Point mutations in a minibinder against an HI0074 family nucleotidyltransferase subunit

The target was the HI0074 family nucleotidyltransferase substrate-binding subunit.

Target sequence: MKDPKKYTKIELGFSKLSRALISLEDIVFKPVLEDRSNIDATIQRFEFTIELFWKLLRVILESKGVEVQYPKDVLREAFKGHLIDHEQEWLKMLLDRNITSHTYDEQLADKIYNNIRSYIPTLRSTFDKLNFLNHLPYV

Starting binder sequence: MIEEALEILREFLKKYGSRKYMKDTIKFAERMAKGGGEDFYDVLLKQIVIRMATKDPYKAKEKIKRVSELLKKMSDEEKRELVERLL

Here is the predicted structure of the unmutated complex.
């Protein structure tokens, strides 16, 4: 890490994202509860996880001299810099996060919940890759 | 040290170093160098290591660590020589 101030931000971002991703993984594959509360919790944890993901990517990009402000631009720059793969899936995740924050439709919630379950492998593999890279002596 | 790094990187690029990937990666490194503060060769080598972690995370893990260690020890001139021999 070249800049101690940016290194601290990156480490904090990894810590927050790790806890959020574990929390999401813990609930997303549990059977749907009678009151459906685990669907709502999954969606909330997903929204928080996506926010932390693009913010971590932004801080990593800033440490490399790339200044971007908005989530979509952050994801596109992260893809260009090979920090993430599956750009279209990431853009779909961002869209799903935005949709859930604006509507409370049960059928839409069910659709987003099912989509979130399909995103978990990409979320986990991306986190694990970024974490591995963060611990290399040269990156 | 250059020869070992070259062998690792060439092996990877033979499988995953498509013309489009190399073009896009060189373009990214040029943009970073033009923005100031970043060396073109340094950025390019880092991008290849990042791609190795993406494309072959399980089988290449020890090779990724090894090439990362070698690159950390290299001078700017050695990195330039390495890149010129890769391209």
């Amino acid at each position: 890490m070249k800049d101690p101030k940016k290194y601290t931000k990156i480490e904090l971002g990894f810590s927050k994202l790790s806890r959020a991703l574990i929390s999401l993984e813990d609930i997303v594959f549990k059977p749907v509860l009678e009151d459906r509360s685990n669907i709502d919790a999954t969606i909330q944890r997903f929204e928080f996880t996506i926010e932390l993901f693009w913010k971590l990517l932004r801080v990593i990009l800033e440490s490399k001299g790339v200044e971007v402000q908005y989530p979509k631009d952050v994801l596109r720059e992260a893809f260009k810099g090979h920090l993430i793969d599956h750009e279209q899936e990431w853009l779909k995740m961002l869209l799903d996060r935005n949709i859930t924050s604006h509507t409370y439709d049960e059928q839409l919630a069910d659709k987003i919940y099912n989509n979130i379950r399909s995103y978990i492998p990409t979320l986990r593999s991306t986190f694990d890759k970024l974490n591995f890279l963060n611990h290399l002596p040269y990156v | 040290m250059i020869e070992e790094a070259l062998e690792i990187l060439r092996e990877f690029l033979k499988k995953y170093g498509s013309r489009k990937y190399m073009k896009d990666t060189i373009k990214f490194a040029e943009r970073m160098a033009k923005g100031g503060g970043e060396d073109f060769y340094d950025v390019l080598l880092k991008q290849i290591v990042i791609r190795m972690a993406t494309k072959d995370p399980y089988k290449a893990k020890e090779k990724i660590k090894r090439v990362s260690e070698l690159l950390k020890k290299m001078s700017d001139e050695e990195k330039r020589e390495l890149v010129e021999r890769l391209l």

Effects on binding were inferred from modelled complexes, so structures and outcomes alike were computed rather than measured.

The first mutation, S68E, replaced binder Ser68, which lay against target Leu136 and Pro137 and hydrogen-bonded to the Tyr138 backbone. The variant showed greatly reduced predicted binding relative to the starting design, which remained the reference. No reliable binding mode was found. Glutamate was probably too long to fit against this target loop and preserve the hydrogen bond.

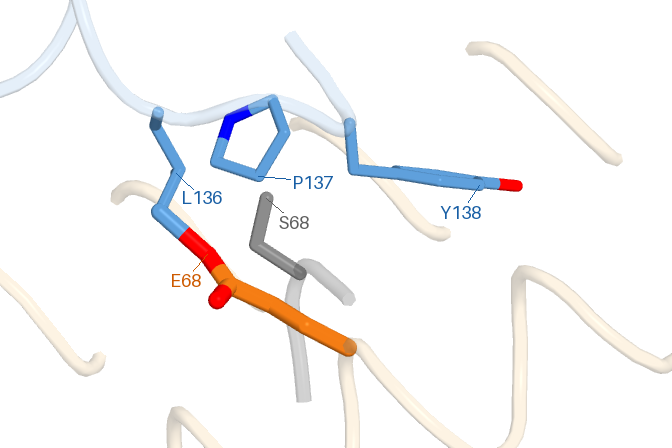
S68E beside target Leu136, Pro137 and Tyr138, with the old side chain gray, the new one orange and target residues blue. Each close-up shows one of several predicted models, with close polar atoms joined by dashes; the text goes by what most predictions agree on, which may be fewer bonds.

A53V enlarged binder Ala53, which touched target Phe132 and Leu133. The mutation was predicted to improve the binder, and this variant became the reference. Valine kept both contacts and reached target Lys129, although binder Tyr21 and Thr25 lost contact with target His82. The added methyl groups likely filled space against the target helix.

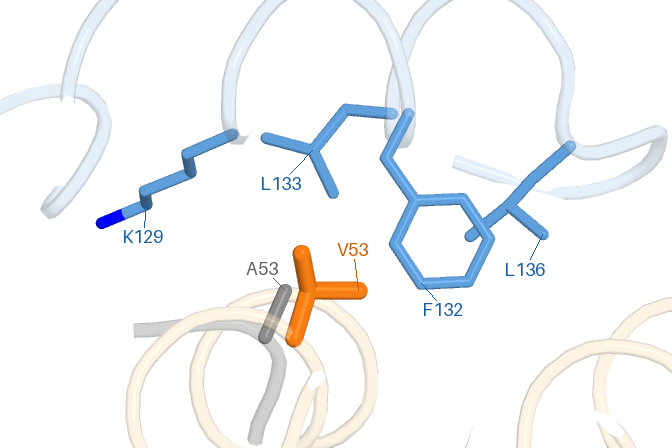
A53V with target Lys129, Phe132, Leu133 and Leu136.

K46R altered binder Lys46, which rested on target Tyr138 and Val139. With this mutation, the binder likely ranked below the reference. Arginine retained both contacts and hydrogen-bonded to the Val139 backbone. Elsewhere, binder Glu69 met target Pro137, while binder Phe28 left target Lys80. These changes did not clearly explain the decline.

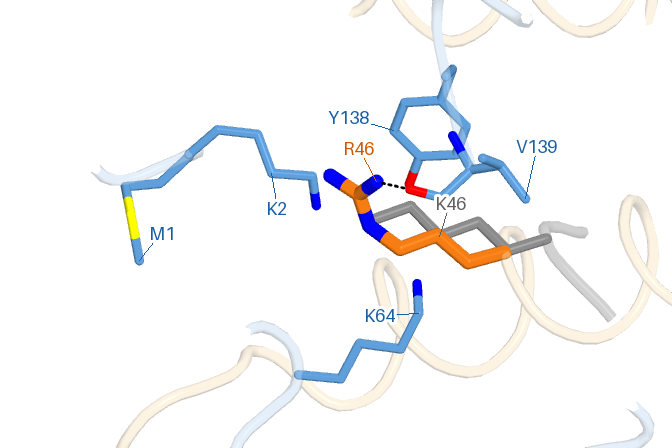
K46R with target Lys64, Tyr138 and Val139.

Q47M replaced binder Gln47, which hydrogen-bonded to the backbone of target Gly81. When it was introduced, the modelled complex was far weaker. The binder could not be placed with confidence. Methionine is similar in length to glutamine but lacks its amide, so the backbone probably lost a useful polar partner.

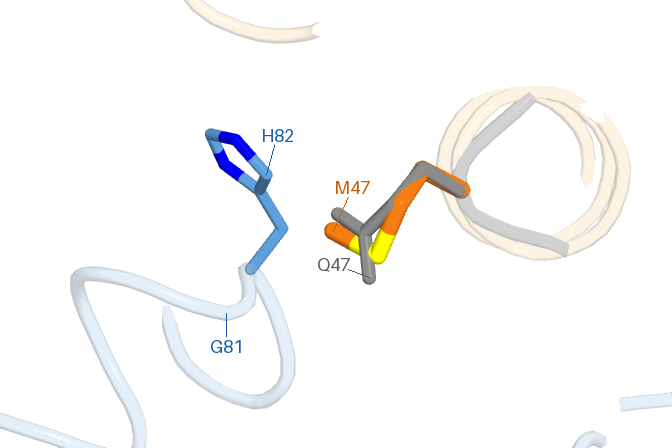
Q47M laid onto the earlier design's pose, with target Gly81 and His82.

L71F put an aromatic ring at binder Leu71, which contacted target Tyr138. The variant showed reduced binding in the prediction. Phenylalanine still touched Tyr138, but binder Asp42 lost its packing and backbone hydrogen bond with that residue, and binder Lys46 left target Val139. The larger ring may have disturbed how the tyrosine was seated.

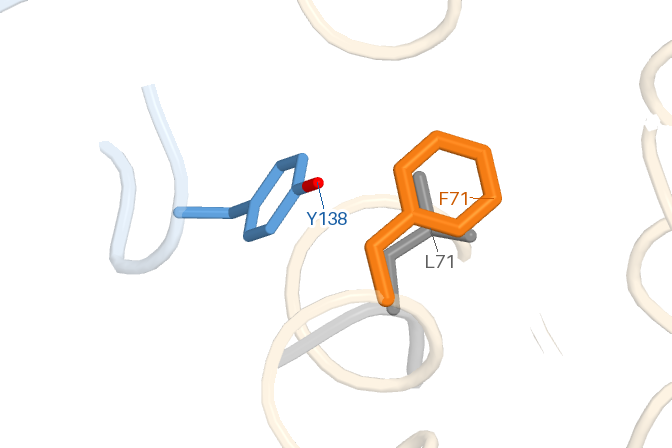
L71F beside target Tyr138.

I50F changed binder Ile50, which sat among target His82, Leu133 and Val139. Against the reference, it was predicted to give a much poorer binder. No dependable arrangement of the complex emerged, suggesting that a rigid ring did not fit the space occupied by isoleucine, despite being hydrophobic.

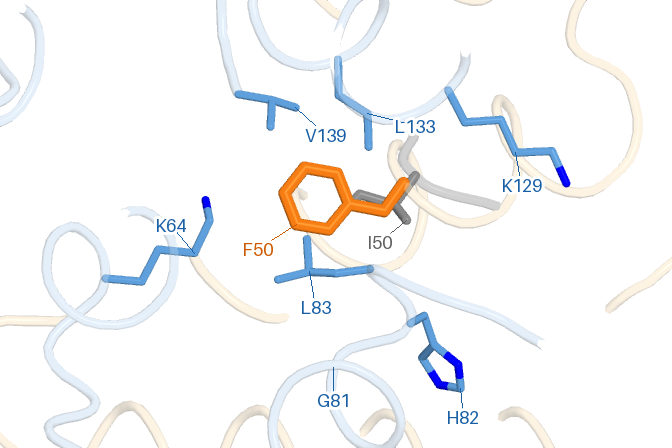
I50F with target His82, Leu83, Leu133 and Val139.

I50K placed a charged side chain at the same position among target His82, Leu133 and Val139. With it, the binder likely fell far below the reference. Lysine kept those contacts and added a hydrogen bond to the target Gly81 backbone. The cost of burying a charge among largely nonpolar neighbours probably outweighed that bond.

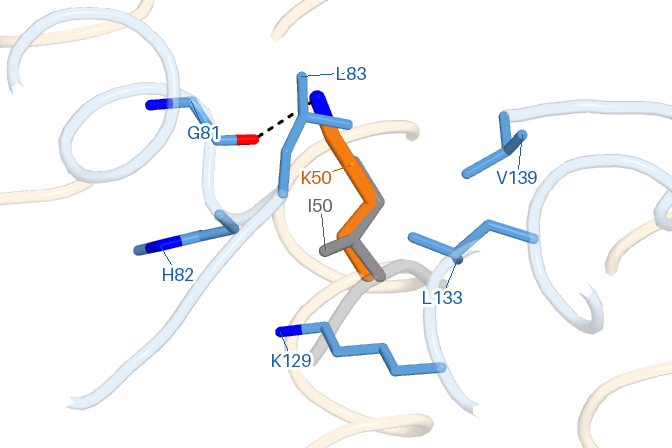
I50K with target Gly81, His82, Leu133 and Val139.

S68M substituted methionine for the binder serine that touched target Leu136 and Pro137 and bonded to the Tyr138 backbone. The computed complex became far weaker. As with glutamate, no convincing pose was obtained. Because methionine is neutral, added bulk or loss of the hydroxyl seemed a likelier shared cause than charge.

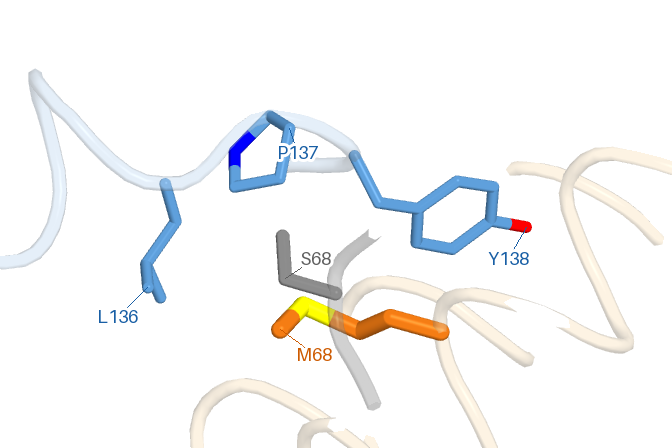
S68M with target Leu136, Pro137 and Tyr138.

T54R lengthened binder Thr54, which hydrogen-bonded to target Lys129. The variant showed sharply reduced predicted binding. Yet arginine formed a salt bridge with target Asp85, touched His82 and bonded through its own backbone to Lys129, so its contacts did not account for the result. Confining a long, positive side chain near that lysine may have been costly.

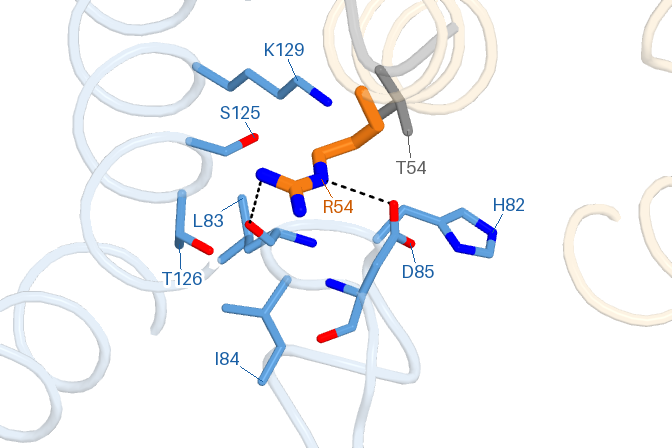
T54R with target His82, Asp85 and Lys129.

K61Y exchanged binder Lys61, which lay along target Phe132, for tyrosine. It was predicted to leave the binder poorer than the reference. Tyrosine touched the same residue and nothing changed elsewhere. Pairing the aromatic rings brought no evident benefit, and the contacts gave no reason for the loss.

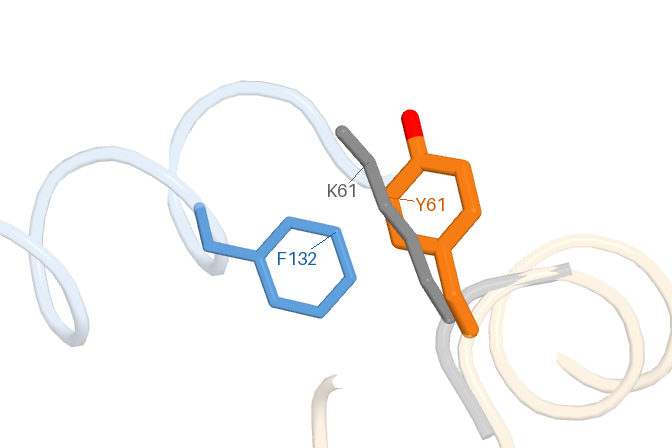
K61Y beside target Phe132.

P57G removed the ring of binder Pro57, which contacted target Phe132. The resulting binder likely ranked above the reference and replaced it, now carrying A53V/P57G. Glycine only grazed Phe132, but binder Tyr21 and Thr25 regained target His82, and binder Ile50 reached target Leu83. Binder Thr54 lost its bond to target Lys129. Removing a rigid proline may have let the binder's third helix settle better against the target.

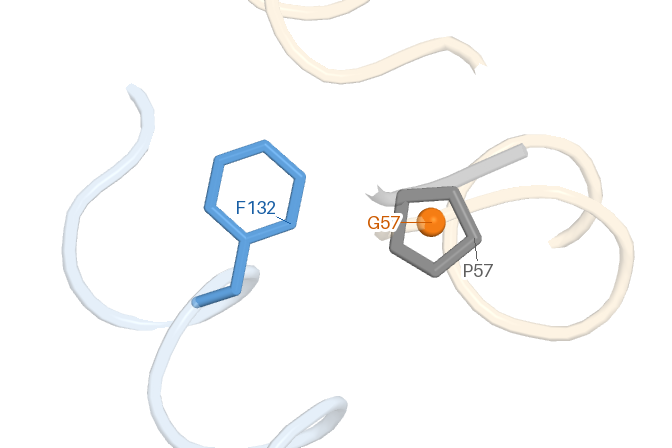
P57G beside target Phe132.

K46F made binder Lys46, the neighbour of target Tyr138 and Val139, aromatic. Once it was introduced, the predicted complex was much weaker. Phenylalanine kept Tyr138 but traded Val139 for target Lys64. Binder Tyr21 and Thr25 lost target His82, and binder Arg31 lost its salt bridge to target Glu77. The ring may have displaced the binder's second helix, which carries these residues.

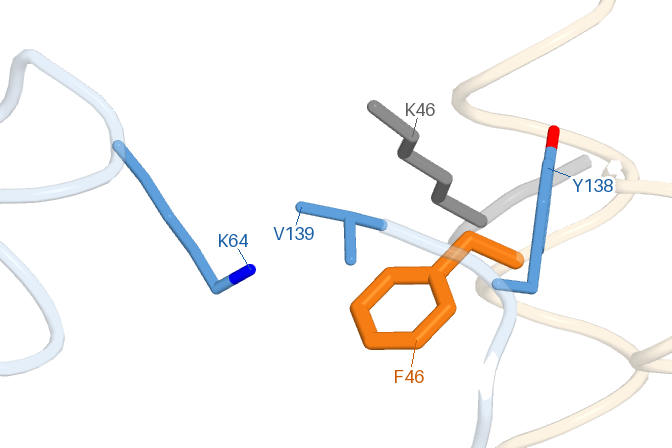
K46F with target Lys64, Tyr138 and Val139.

Q47V shortened binder Gln47, which in this reference both touched target Gly81 and hydrogen-bonded to its backbone. The variant showed reduced computed binding. Valine scarcely reached target Gly81 and His82, and several contacts elsewhere disappeared, including that of binder Ser68 with target Leu136. Together with Q47M, this suggested that the position needed both reach and a polar tip.

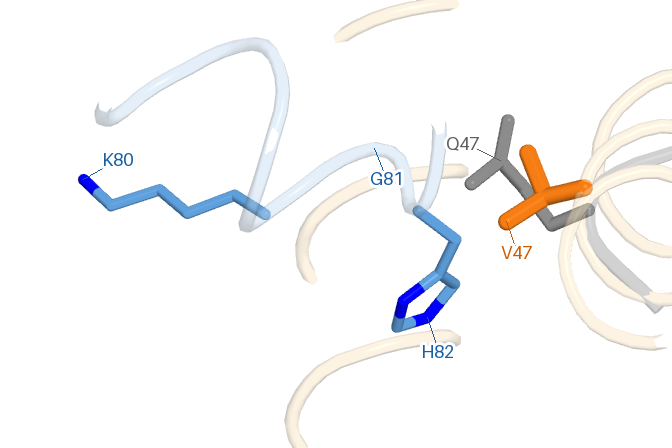
Q47V with target Lys80, Gly81 and His82.

S68W introduced tryptophan where binder Ser68 met target Leu136, Pro137 and the Tyr138 backbone. Against the reference, it was expected to make a far poorer binder. Again the binding geometry was left uncertain. Similar results with acidic, aliphatic and aromatic replacements pointed to a tight site suited to a small hydrogen-bonding residue.

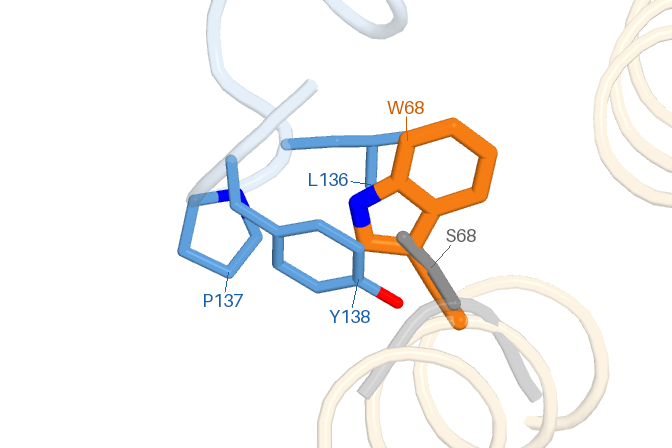
S68W with target Leu136, Pro137 and Tyr138.

V53M extended binder Val53, which contacted target Lys129, Phe132 and Leu133. With it, the binder likely ranked alongside the reference, and valine was retained. Methionine touched the same residues. Binder Arg51 and Thr54 gained hydrogen bonds to the target, while binder Thr25 and Gln47 lost theirs. The site apparently tolerated a longer nonpolar side chain, with gains and losses elsewhere perhaps cancelling.

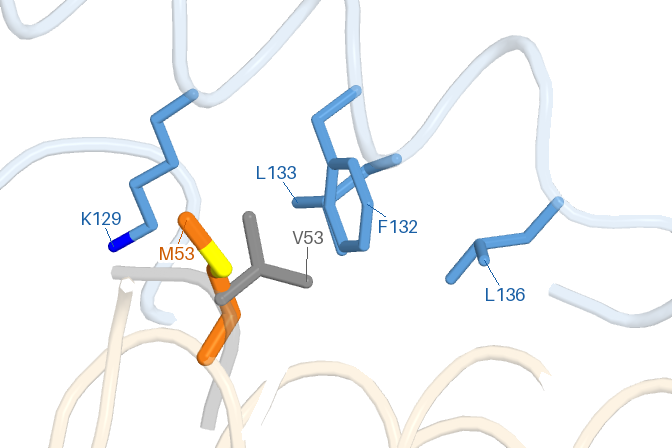
V53M with target Lys129, Phe132, Leu133 and Leu136.

R51L replaced binder Arg51, which leaned on target His82. When it was introduced, the modelled complex was tighter, and the mutation was kept. Leucine maintained the contact, and binder Thr25 now packed against His82 as well as bonding to it. Binder Tyr21, Met32 and Lys46 lost contact with target His82, Val66 and Val139, respectively. A compact, neutral side chain may have covered the histidine at less cost than a flexible, charged one.

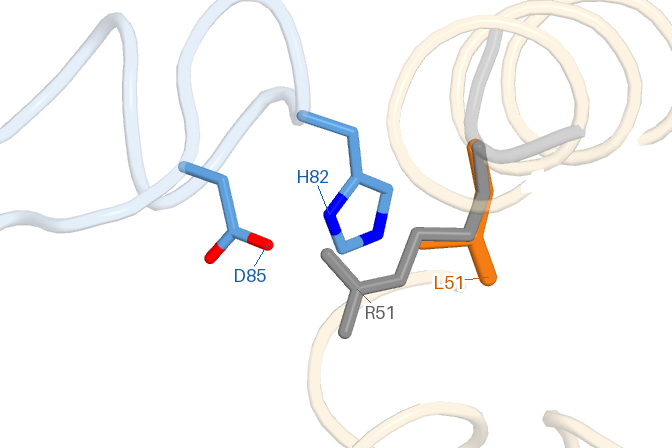
R51L with target His82 and Asp85.

The best design overall carried A53V/P57G/R51L. It was predicted to bind far better than the starting design, with a confidently modelled interface.

Final binder sequence: MIEEALEILREFLKKYGSRKYMKDTIKFAERMAKGGGEDFYDVLLKQIVILMVTKDGYKAKEKIKRVSELLKKMSDEEKRELVERLL

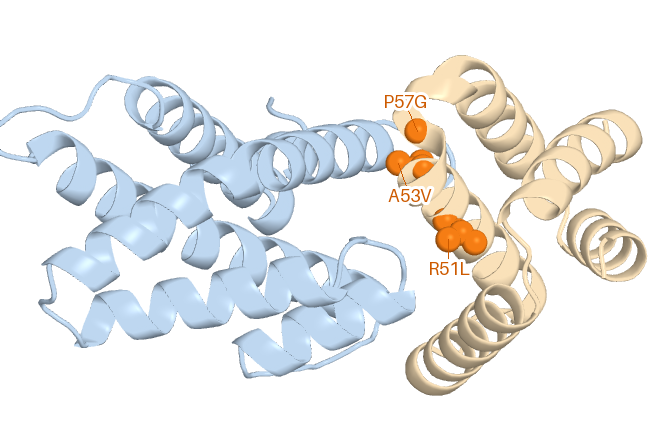
The final complex, with the target pale blue, the binder pale orange and side chains that differ from the start as orange spheres.

Overall, the predictions favored an interface carried by the binder's third helix. Its centre was aliphatic, with isoleucine at position 50 among target His82, Leu83, Leu133 and Val139, leucine at 51 against His82, and valine or methionine at 53 against Lys129, Phe132 and Leu133. On either side, binder Gln47 and the small Ser68 supplied hydrogen bonds to the target backbone. Glycine was preferred to proline at 57, and binder Lys46, Lys61 and Leu71 outperformed the replacements tried. Binder Thr25, Phe28, Arg31, Asp42, Lys55 and Tyr58 also contacted the target but were not varied.

The predictions disfavored larger side chains at binder position 68, a ring or positive charge at 50, nonpolar residues at 47, arginine at 46 or 54, and aromatic rings at 46, 61 or 71. Modest changes in fit appeared to serve this target better than added bulk, and a new hydrogen bond or salt bridge did not by itself improve predicted binding.